Scientist: What is the starting design, and how does it sit on the target, a thioesterase domain-containing protein from Syntrophomonadaceae?

Target sequence: MDVKLYYEKSFGELPNCFQTMNAEFLKYVPDESISVVLPVLEEHLNPGGAMQGGFITAAFDNVFGPLAQLTLQSFGVATIMLSTNYHRPIFSGDNIKITAEVKMKGRTMIHMIAEAYNNEGKLIATANTTYVKTN

Starting nanobody: QVQLQESGGGLVQPGGSLRLSCAASGRLSDITLASWFRQAPGKEREFVATAIIRSGRTFYADSVQGRFTVSRDNAKNTVYLQMNSLKPEDTAVYYCAIADGDGLGRYYDYWGQGTQVTVSS

Modelled complex:
């Protein structure tokens, strides 16, 4: 399935935050998972040259959002909680592949987990989240 | 089962060019990205380049930027690495790796056997 096209047919343009991070959909499996890739942007680096943890968490939110919207069939969703563990630094010149999975779906809430990997295929971070439908 | 076979390696002089191919066989329904890696003797395997299949967007290691180009022929189910302006430090075994974009626990689902590239005068 062409996930970008499907998202655009369902909800219109890609989110501004998704585009700002230069993110790109890779794959969507209905009710199960979504994968996204994004580069490490120079403006997101901490003074030590690694991607700041807050931007890694924002990248997770940019993946969880579309998965929640597509799974709940609702544009209106909101993040209730998002927890991230950082396992490995990532630097400019690398990119991040994030895969998120649905763990529990109710009528108005969804629980998801995700893993982020660098170009070498090494785990850099993990996350879990709860989203709610707002409409 | 998907099997990946690299080809196009060989001996070349500095400044020369080679084109590596990575052909996939078996049932290959959902490639989302393809990457090239290399490993020189006594060194860690390192990232070279990635192509995102649907968009054609590419990423390169700094050491090969501007000299290497990754591409795909969708009809042949083949990914290429065009290597120009080759240097002795490009000498390595080159591997391709493919991701289908599904699931947790891994980034790359399939790896090739490797093809040797040797750059020497």
């Amino acid at each position: 399935m062409d996930v970008k096209l499907y998202y655009e047919k369902s909800f219109g343009e890609l989110p501004n935050c998704f585009q700002t991070m230069n993110a790109e959909f890779l794959k969507y499996v209905p009710d199960e998972s979504i994968s996204v890739v994004l580069p490490v942007l120079e403006e997101h680096l901490n003074p030590g040259g690694a991607m700041q943890g807050g931007f890694i968490t924002a990248a997770f939110d940019n993946v969880f959002g579309p998965l929640a919207q597509l799974t709940l069939q609702s544009f209106g969703v909101a993040t209730i909680m998002l927890s991230t563990n950082y396992h490995r630094p990532i630097f400019s010149g690398d990119n991040i592949k994030i895969t998120a999975e649905v763990k529990m779906k109710g009528r108005t809430m969804i629980h998801m987990i995700a893993e982020a990997y660098n170009n070498e295929g090494k785990l850099i971070a993990t996350a879990n989240t709860t989203y709610v439908k707002t409409n | 089962q998907v099997q990946l076979q690299e080809s196009g390696g060989g001996l070349v002089q500095p400044g020369g060019s080679l084109r590596l191919s990575c052909a996939a066989s078996g049932r290959l329904s959902d490639i989302t990205l393809a990457s090239w890696f290399r490993q020189a003797p006594g060194k860690e395997r390192e990232f070279v380049a990635t192509a995102i299949i649907r968009s054609g967007r590419t990423f390169y290691a700094d050491s090969v930027q501007g000299r290497f180009t990754v591409s795909r022929d969708n009809a042949k189910n083949t990914v290429y690495l065009q290597m120009n302006s080759l240097k002795p430090e490009d000498t390595a075994v080159y591997y391709c790796a493919i991701a289908d974009g599904d699931g947790l626990g891994r980034y790359y689902d399939y790896w090739g056997q490797g093809t040797q590239v040797t750059v020497s005068s």

Colleague: The structures and binding effects are all computed, not measured, and may be mistaken. Numbering runs sequentially along each chain, without an antibody scheme.

The nanobody lies across target strands and adjoining loops. In CDR1, D30 forms a salt bridge with target K27. In CDR2, R54 pairs with target D2, while S55 and R57 engage target E24. CDR3 makes backbone hydrogen bonds to target S35, E115 and Y117, with its L104 and Y107 resting on the surface. Framework F37 and F47 meet target E120 and N119.

Scientist: Is I52->V a neutral edit as far as binding goes?

Colleague: No, it is predicted to help. This CDR2 isoleucine rests against target V37, whereas valine, one carbon shorter, only grazes target E24, L26 and V37. It may let the loop settle more easily, though the contacts show no clear cause. V52 is carried forward.

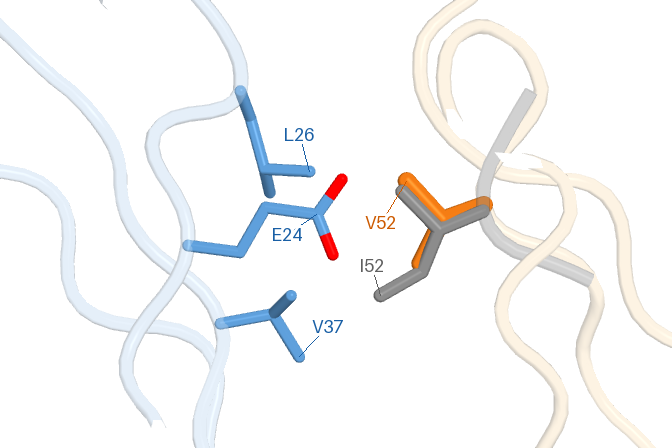
I52->V beside target E24, L26 and V37, with the old side chain gray, the new one orange and target residues blue. In every panel, a dashed line is a polar contact in that particular model; only those that persist from model to model count as bonds in the text.

Scientist: Gain, loss or no change from S55->H?

Colleague: A large predicted loss against the best design so far. The CDR2 serine hydrogen-bonds to target E24, and with histidine the binder has no reliable placement. The ring may be too bulky where a short hydroxyl fits. S55 stays.

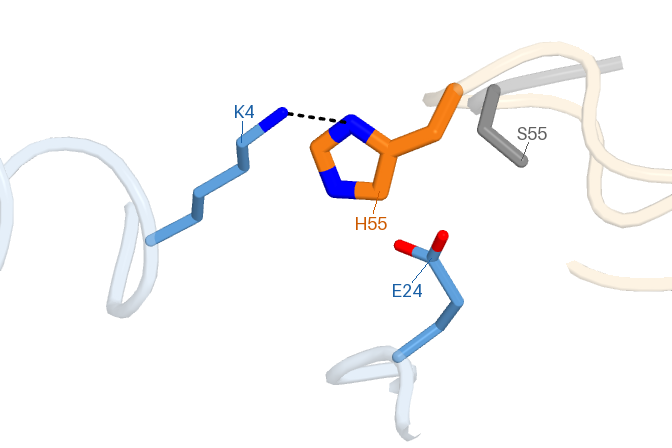
S55->H with target K4 and E24.

Scientist: After S55->N, does binding go down?

Colleague: Yes, predicted binding drops sharply. Asparagine can donate hydrogen bonds too, yet no dependable pose emerges. Polarity alone seems insufficient: the bond to target E24 probably relies on the size and geometry of serine, which is kept.

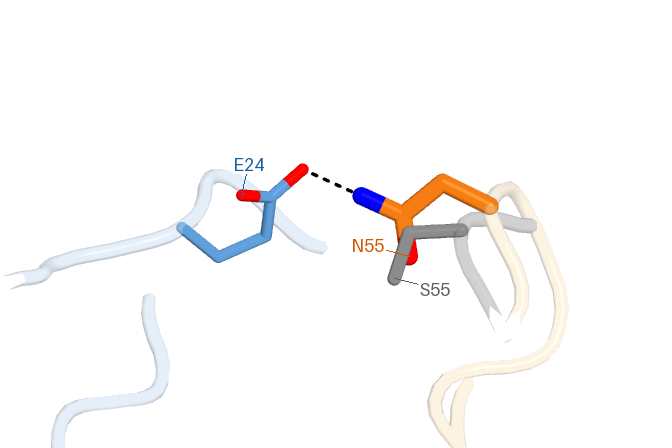
S55->N next to target E24.

Scientist: Are A99->Q and R106->Q neutral together?

Colleague: No, they are predicted to be very harmful. Both original CDR3 residues brush target K97, and R106 also skims target Y117. The variant cannot be placed with confidence. Such light contacts don't explain the loss, and neither edit can be blamed alone. Both are dropped.

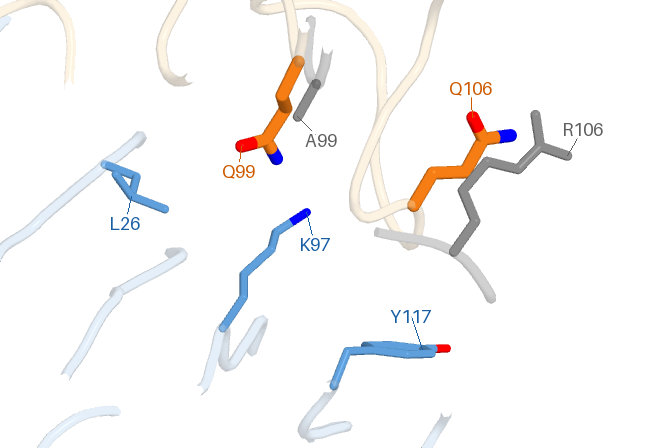
A99->Q and R106->Q with target L26, K97 and Y117.

Scientist: Does Y108->I bring a gain, a loss or no change?

Colleague: A heavy loss in the prediction. This CDR3 tyrosine hydrogen-bonds to the backbone of target N119, while the variant's placement is uncertain. Isoleucine lacks both the reach and the hydroxyl, which may be why. Y108 remains.

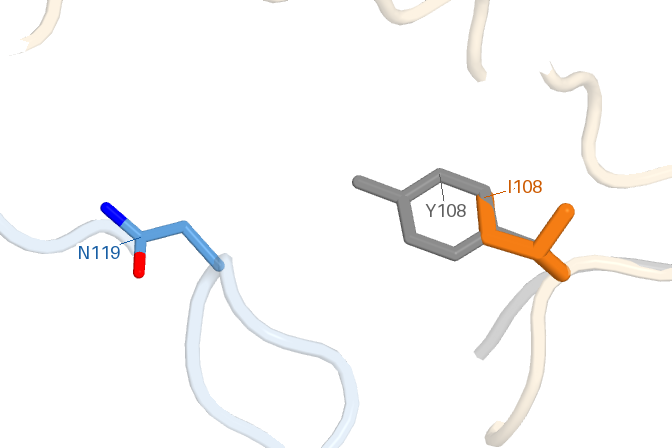
Y108->I laid onto the earlier design's pose, beside target N119.

Scientist: Does binding fall with D100->L plus R106->F?

Colleague: Yes, it is expected to fall a long way. In CDR3, D100 has a backbone hydrogen bond to target K27, and R106 lightly touches target K97 and Y117. With two hydrophobic replacements there is no trustworthy pose, and this step cannot separate their effects. Neither is kept.

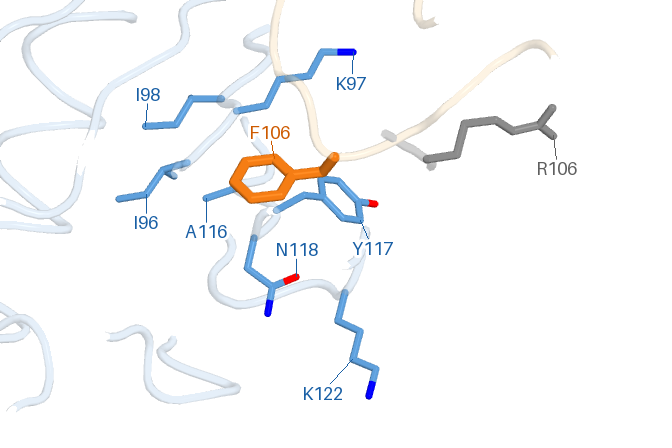
R106->F laid onto the earlier design's pose, near target K97, Y117 and N118.

Scientist: Is G103->K neutral for binding?

Colleague: No, it is modelled as beneficial. Like glycine, lysine at this CDR3 position only skims target T99 and E101. Nearby, binder D102 gains a backbone hydrogen bond to target S33, while binder D100 and L104 lose theirs to target K27 and E101. A positive charge may suit the acidic target E101, but no salt bridge appears. K103 joins the best design so far.

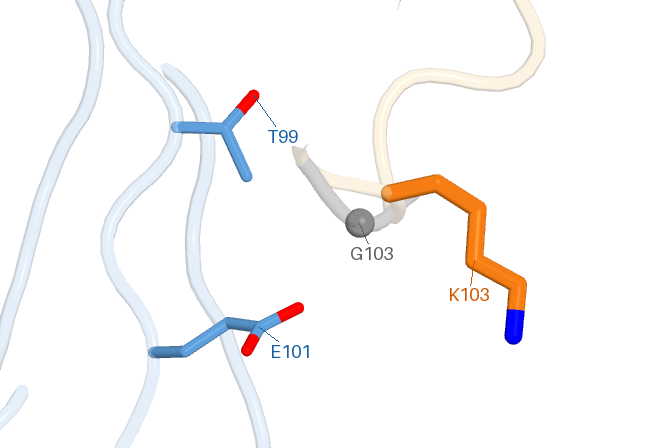
G103->K with target T99 and E101.

Scientist: Gain, loss or no change with G105->T?

Colleague: A predicted loss. The CDR3 glycine makes backbone hydrogen bonds to target E115 and Y117, and threonine keeps only the latter. Binder D102 also loses its packing against target V29 and its bond to target S33. A branched side chain may distort the loop, so glycine is retained.

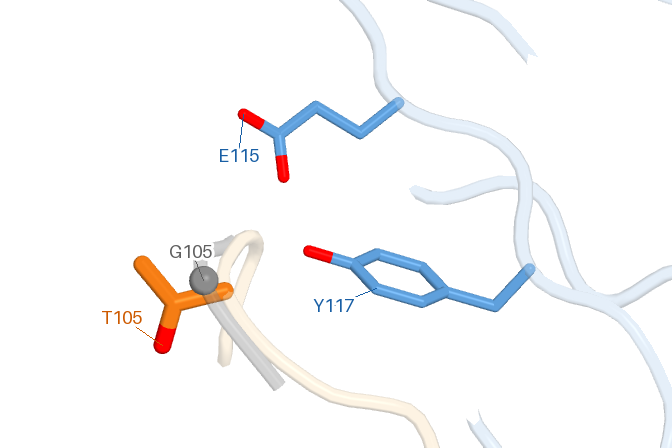
G105->T beside target E115 and Y117.

Scientist: Does R57->I weaken binding?

Colleague: Yes, greatly, by the prediction. The CDR2 arginine hydrogen-bonds to target N22, including its backbone, and forms a salt bridge with target E24. Isoleucine merely rests against that glutamate, which also loses its bond to binder S55. In CDR3, D100 regains its backbone bond to target K27 and D102 loses its own to target S33. Stripping the glutamate of polar partners is the likely cost. R57 stays.

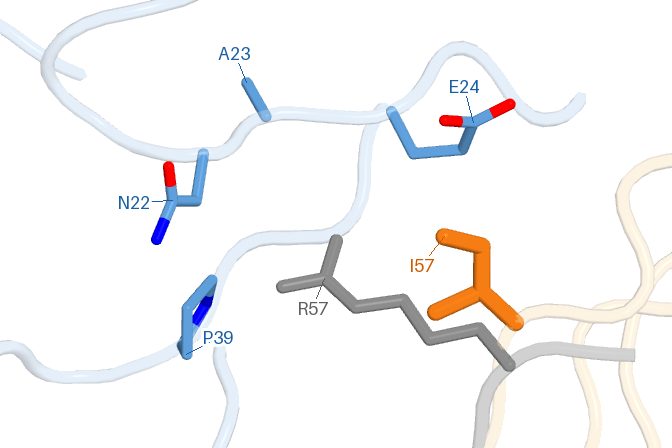
R57->I among target N22, A23, E24 and P39.

Scientist: Is R106->P a neutral edit?

Colleague: Yes, computed binding is about level. Arginine brushes target K97 and Y117, and proline only Y117. Binder L104 recovers its backbone bond to target E101, while binder D102 loses its packing with target V29. The arginine side chain seems to add little here, but without a gain the edit is not adopted.

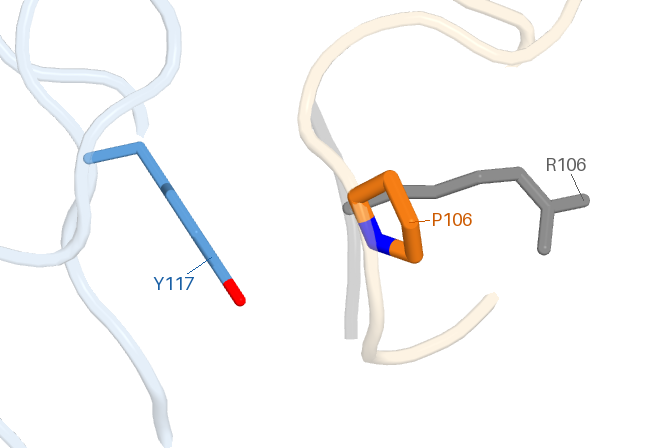
R106->P next to target Y117.

Scientist: Gain, loss or no change from R57->Y together with A99->K?

Colleague: A large modelled loss. The pair removes the arginine that holds target N22 and E24, and puts a lysine where alanine grazes target K97. No convincing pose results. Lost bonds and like-charge repulsion are both plausible, but their shares are unknown. Both edits are discarded.

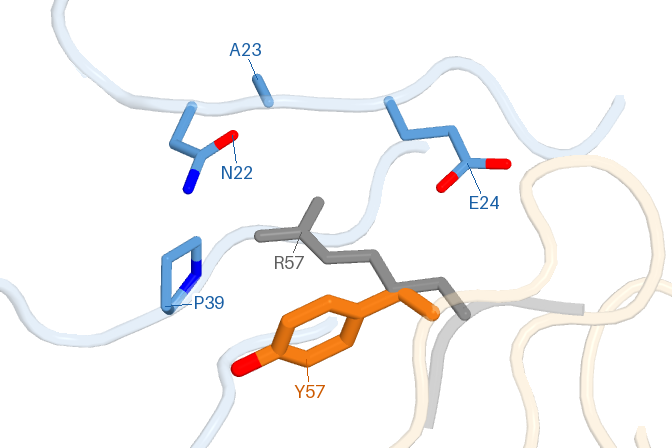
R57->Y laid onto the earlier design's pose, with target N22, A23, E24 and P39.

Scientist: After G101->K, does binding decline?

Colleague: Yes, a steep decline is predicted. This CDR3 glycine makes a backbone hydrogen bond to target S35, and the lysine variant has no reliable placement. Such a close approach to the strand may leave no room for a long side chain. G101 is kept.

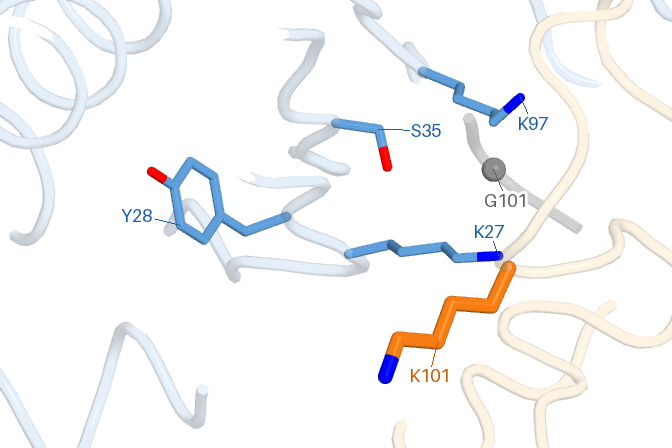
G101->K laid onto the earlier design's pose, near target K27, Y28, S35 and K97.

Scientist: As far as binding goes, is Y107->R neutral?

Colleague: No, it is expected to help. The CDR3 tyrosine lies against target K97, Y117, N118 and G121, with a backbone bond to K97. Arginine loses that bond but keeps the packing, extends it to target N119, and hydrogen-bonds to target N95 and the backbones of target Y117 and N118. Its long chain and multiple donors probably suit these exposed acceptors. Elsewhere, binder L33 gains contact with target K97, and binder D102 loses its bond to target S33. R107 is carried forward.

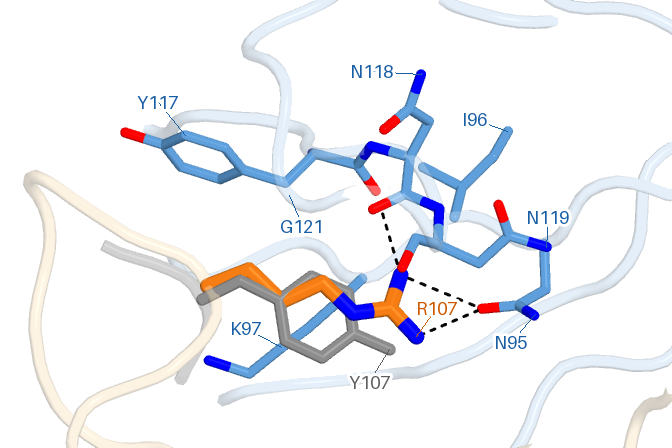
Y107->R among target N95, K97, Y117, N118, N119 and G121.

Scientist: Is L33->Y a gain, a loss or no change?

Colleague: A large computed loss. This CDR1 leucine nestles against target L26 and K97, and with tyrosine the pose becomes uncertain. The larger ring may crowd that space. L33 stays.

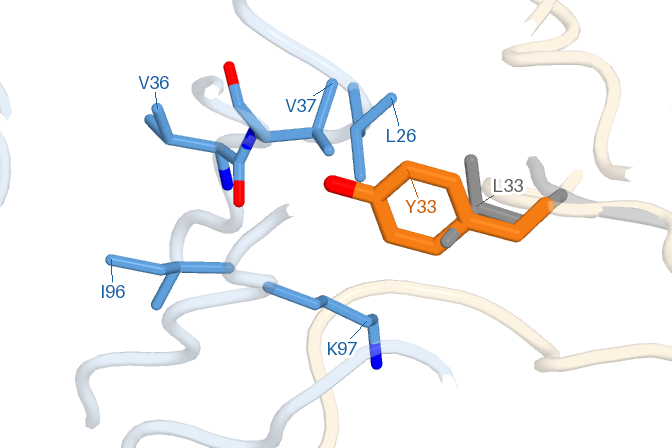
L33->Y laid onto the earlier design's pose, with target L26, V36, V37, I96 and K97.

Scientist: With A99->D and D100->L, does binding go down?

Colleague: No, it is predicted to go up instead. Where alanine only grazes target K97, aspartate forms a salt bridge. Its CDR3 neighbour, now leucine, gives up a backbone bond to target K27 and just brushes it. Binder D102 regains its bond to target S33 and binder Y108 settles against target N119, while binder L33 loses contact with target K97.

The salt bridge is a plausible cause, though neither edit is tested alone. Since L100 is tolerated here, the earlier loss alongside R106->F may reflect the phenylalanine or that combination. D99 and L100 are both kept.

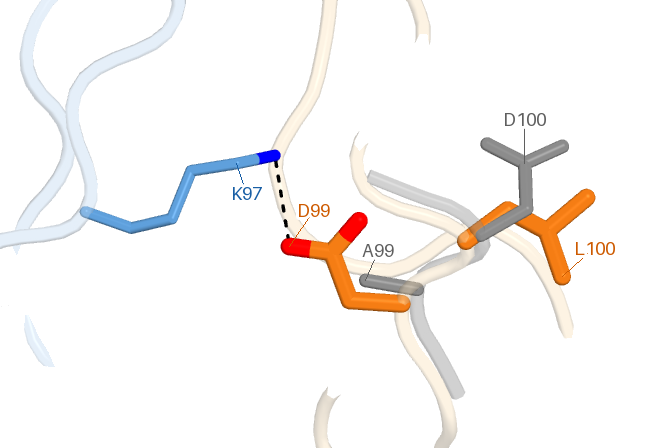
A99->D and D100->L with target K97.

Scientist: Which design is best overall?

Colleague: The one carrying I52->V, A99->D, D100->L, G103->K and Y107->R. It is predicted to bind far better than the start, and its interface is modelled with confidence.

Final sequence: QVQLQESGGGLVQPGGSLRLSCAASGRLSDITLASWFRQAPGKEREFVATAVIRSGRTFYADSVQGRFTVSRDNAKNTVYLQMNSLKPEDTAVYYCAIDLGDKLGRRYDYWGQGTQVTVSS

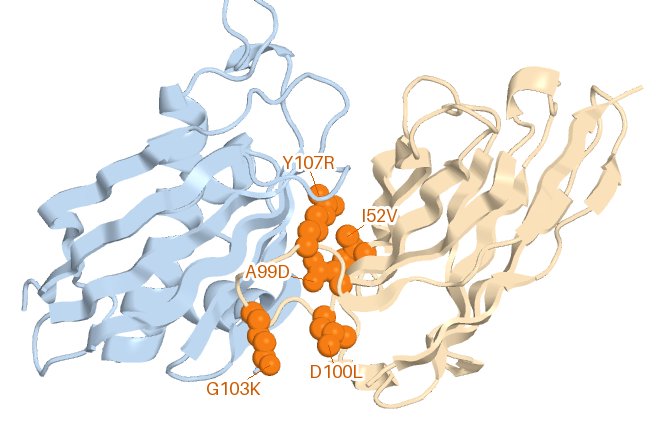
The whole final complex, with the target pale blue, the binder pale orange and side chains that differ from the start as orange spheres.

Scientist: So what does this target want from a binder?

Colleague: The predictions favor well-fitted polar partners. In CDR2, that means serine at 55 and arginine at 57 around target E24, with a compact valine at 52. In CDR3, they favor arginine at 107 and tyrosine at 108, bonding to the backbone around target N118 and N119, and aspartate at 99 facing target K97, at least alongside leucine at 100.

They also favor glycine at binder 101 and 105, where the backbone meets target strands, lysine at binder 103, and leucine at binder 33 against target L26. Binder F37, F47, F59 and L104 supply packing, though no step tests them.

They argue against enlarging binder 33, 55, 101 or 105, and against trading the hydrogen-bonding groups at binder 57 or 108 for a purely hydrophobic side chain. Binder 106 tolerates proline, while glutamine or phenylalanine there, like glutamine or lysine at binder 99, appears only in pairs predicted to fare badly.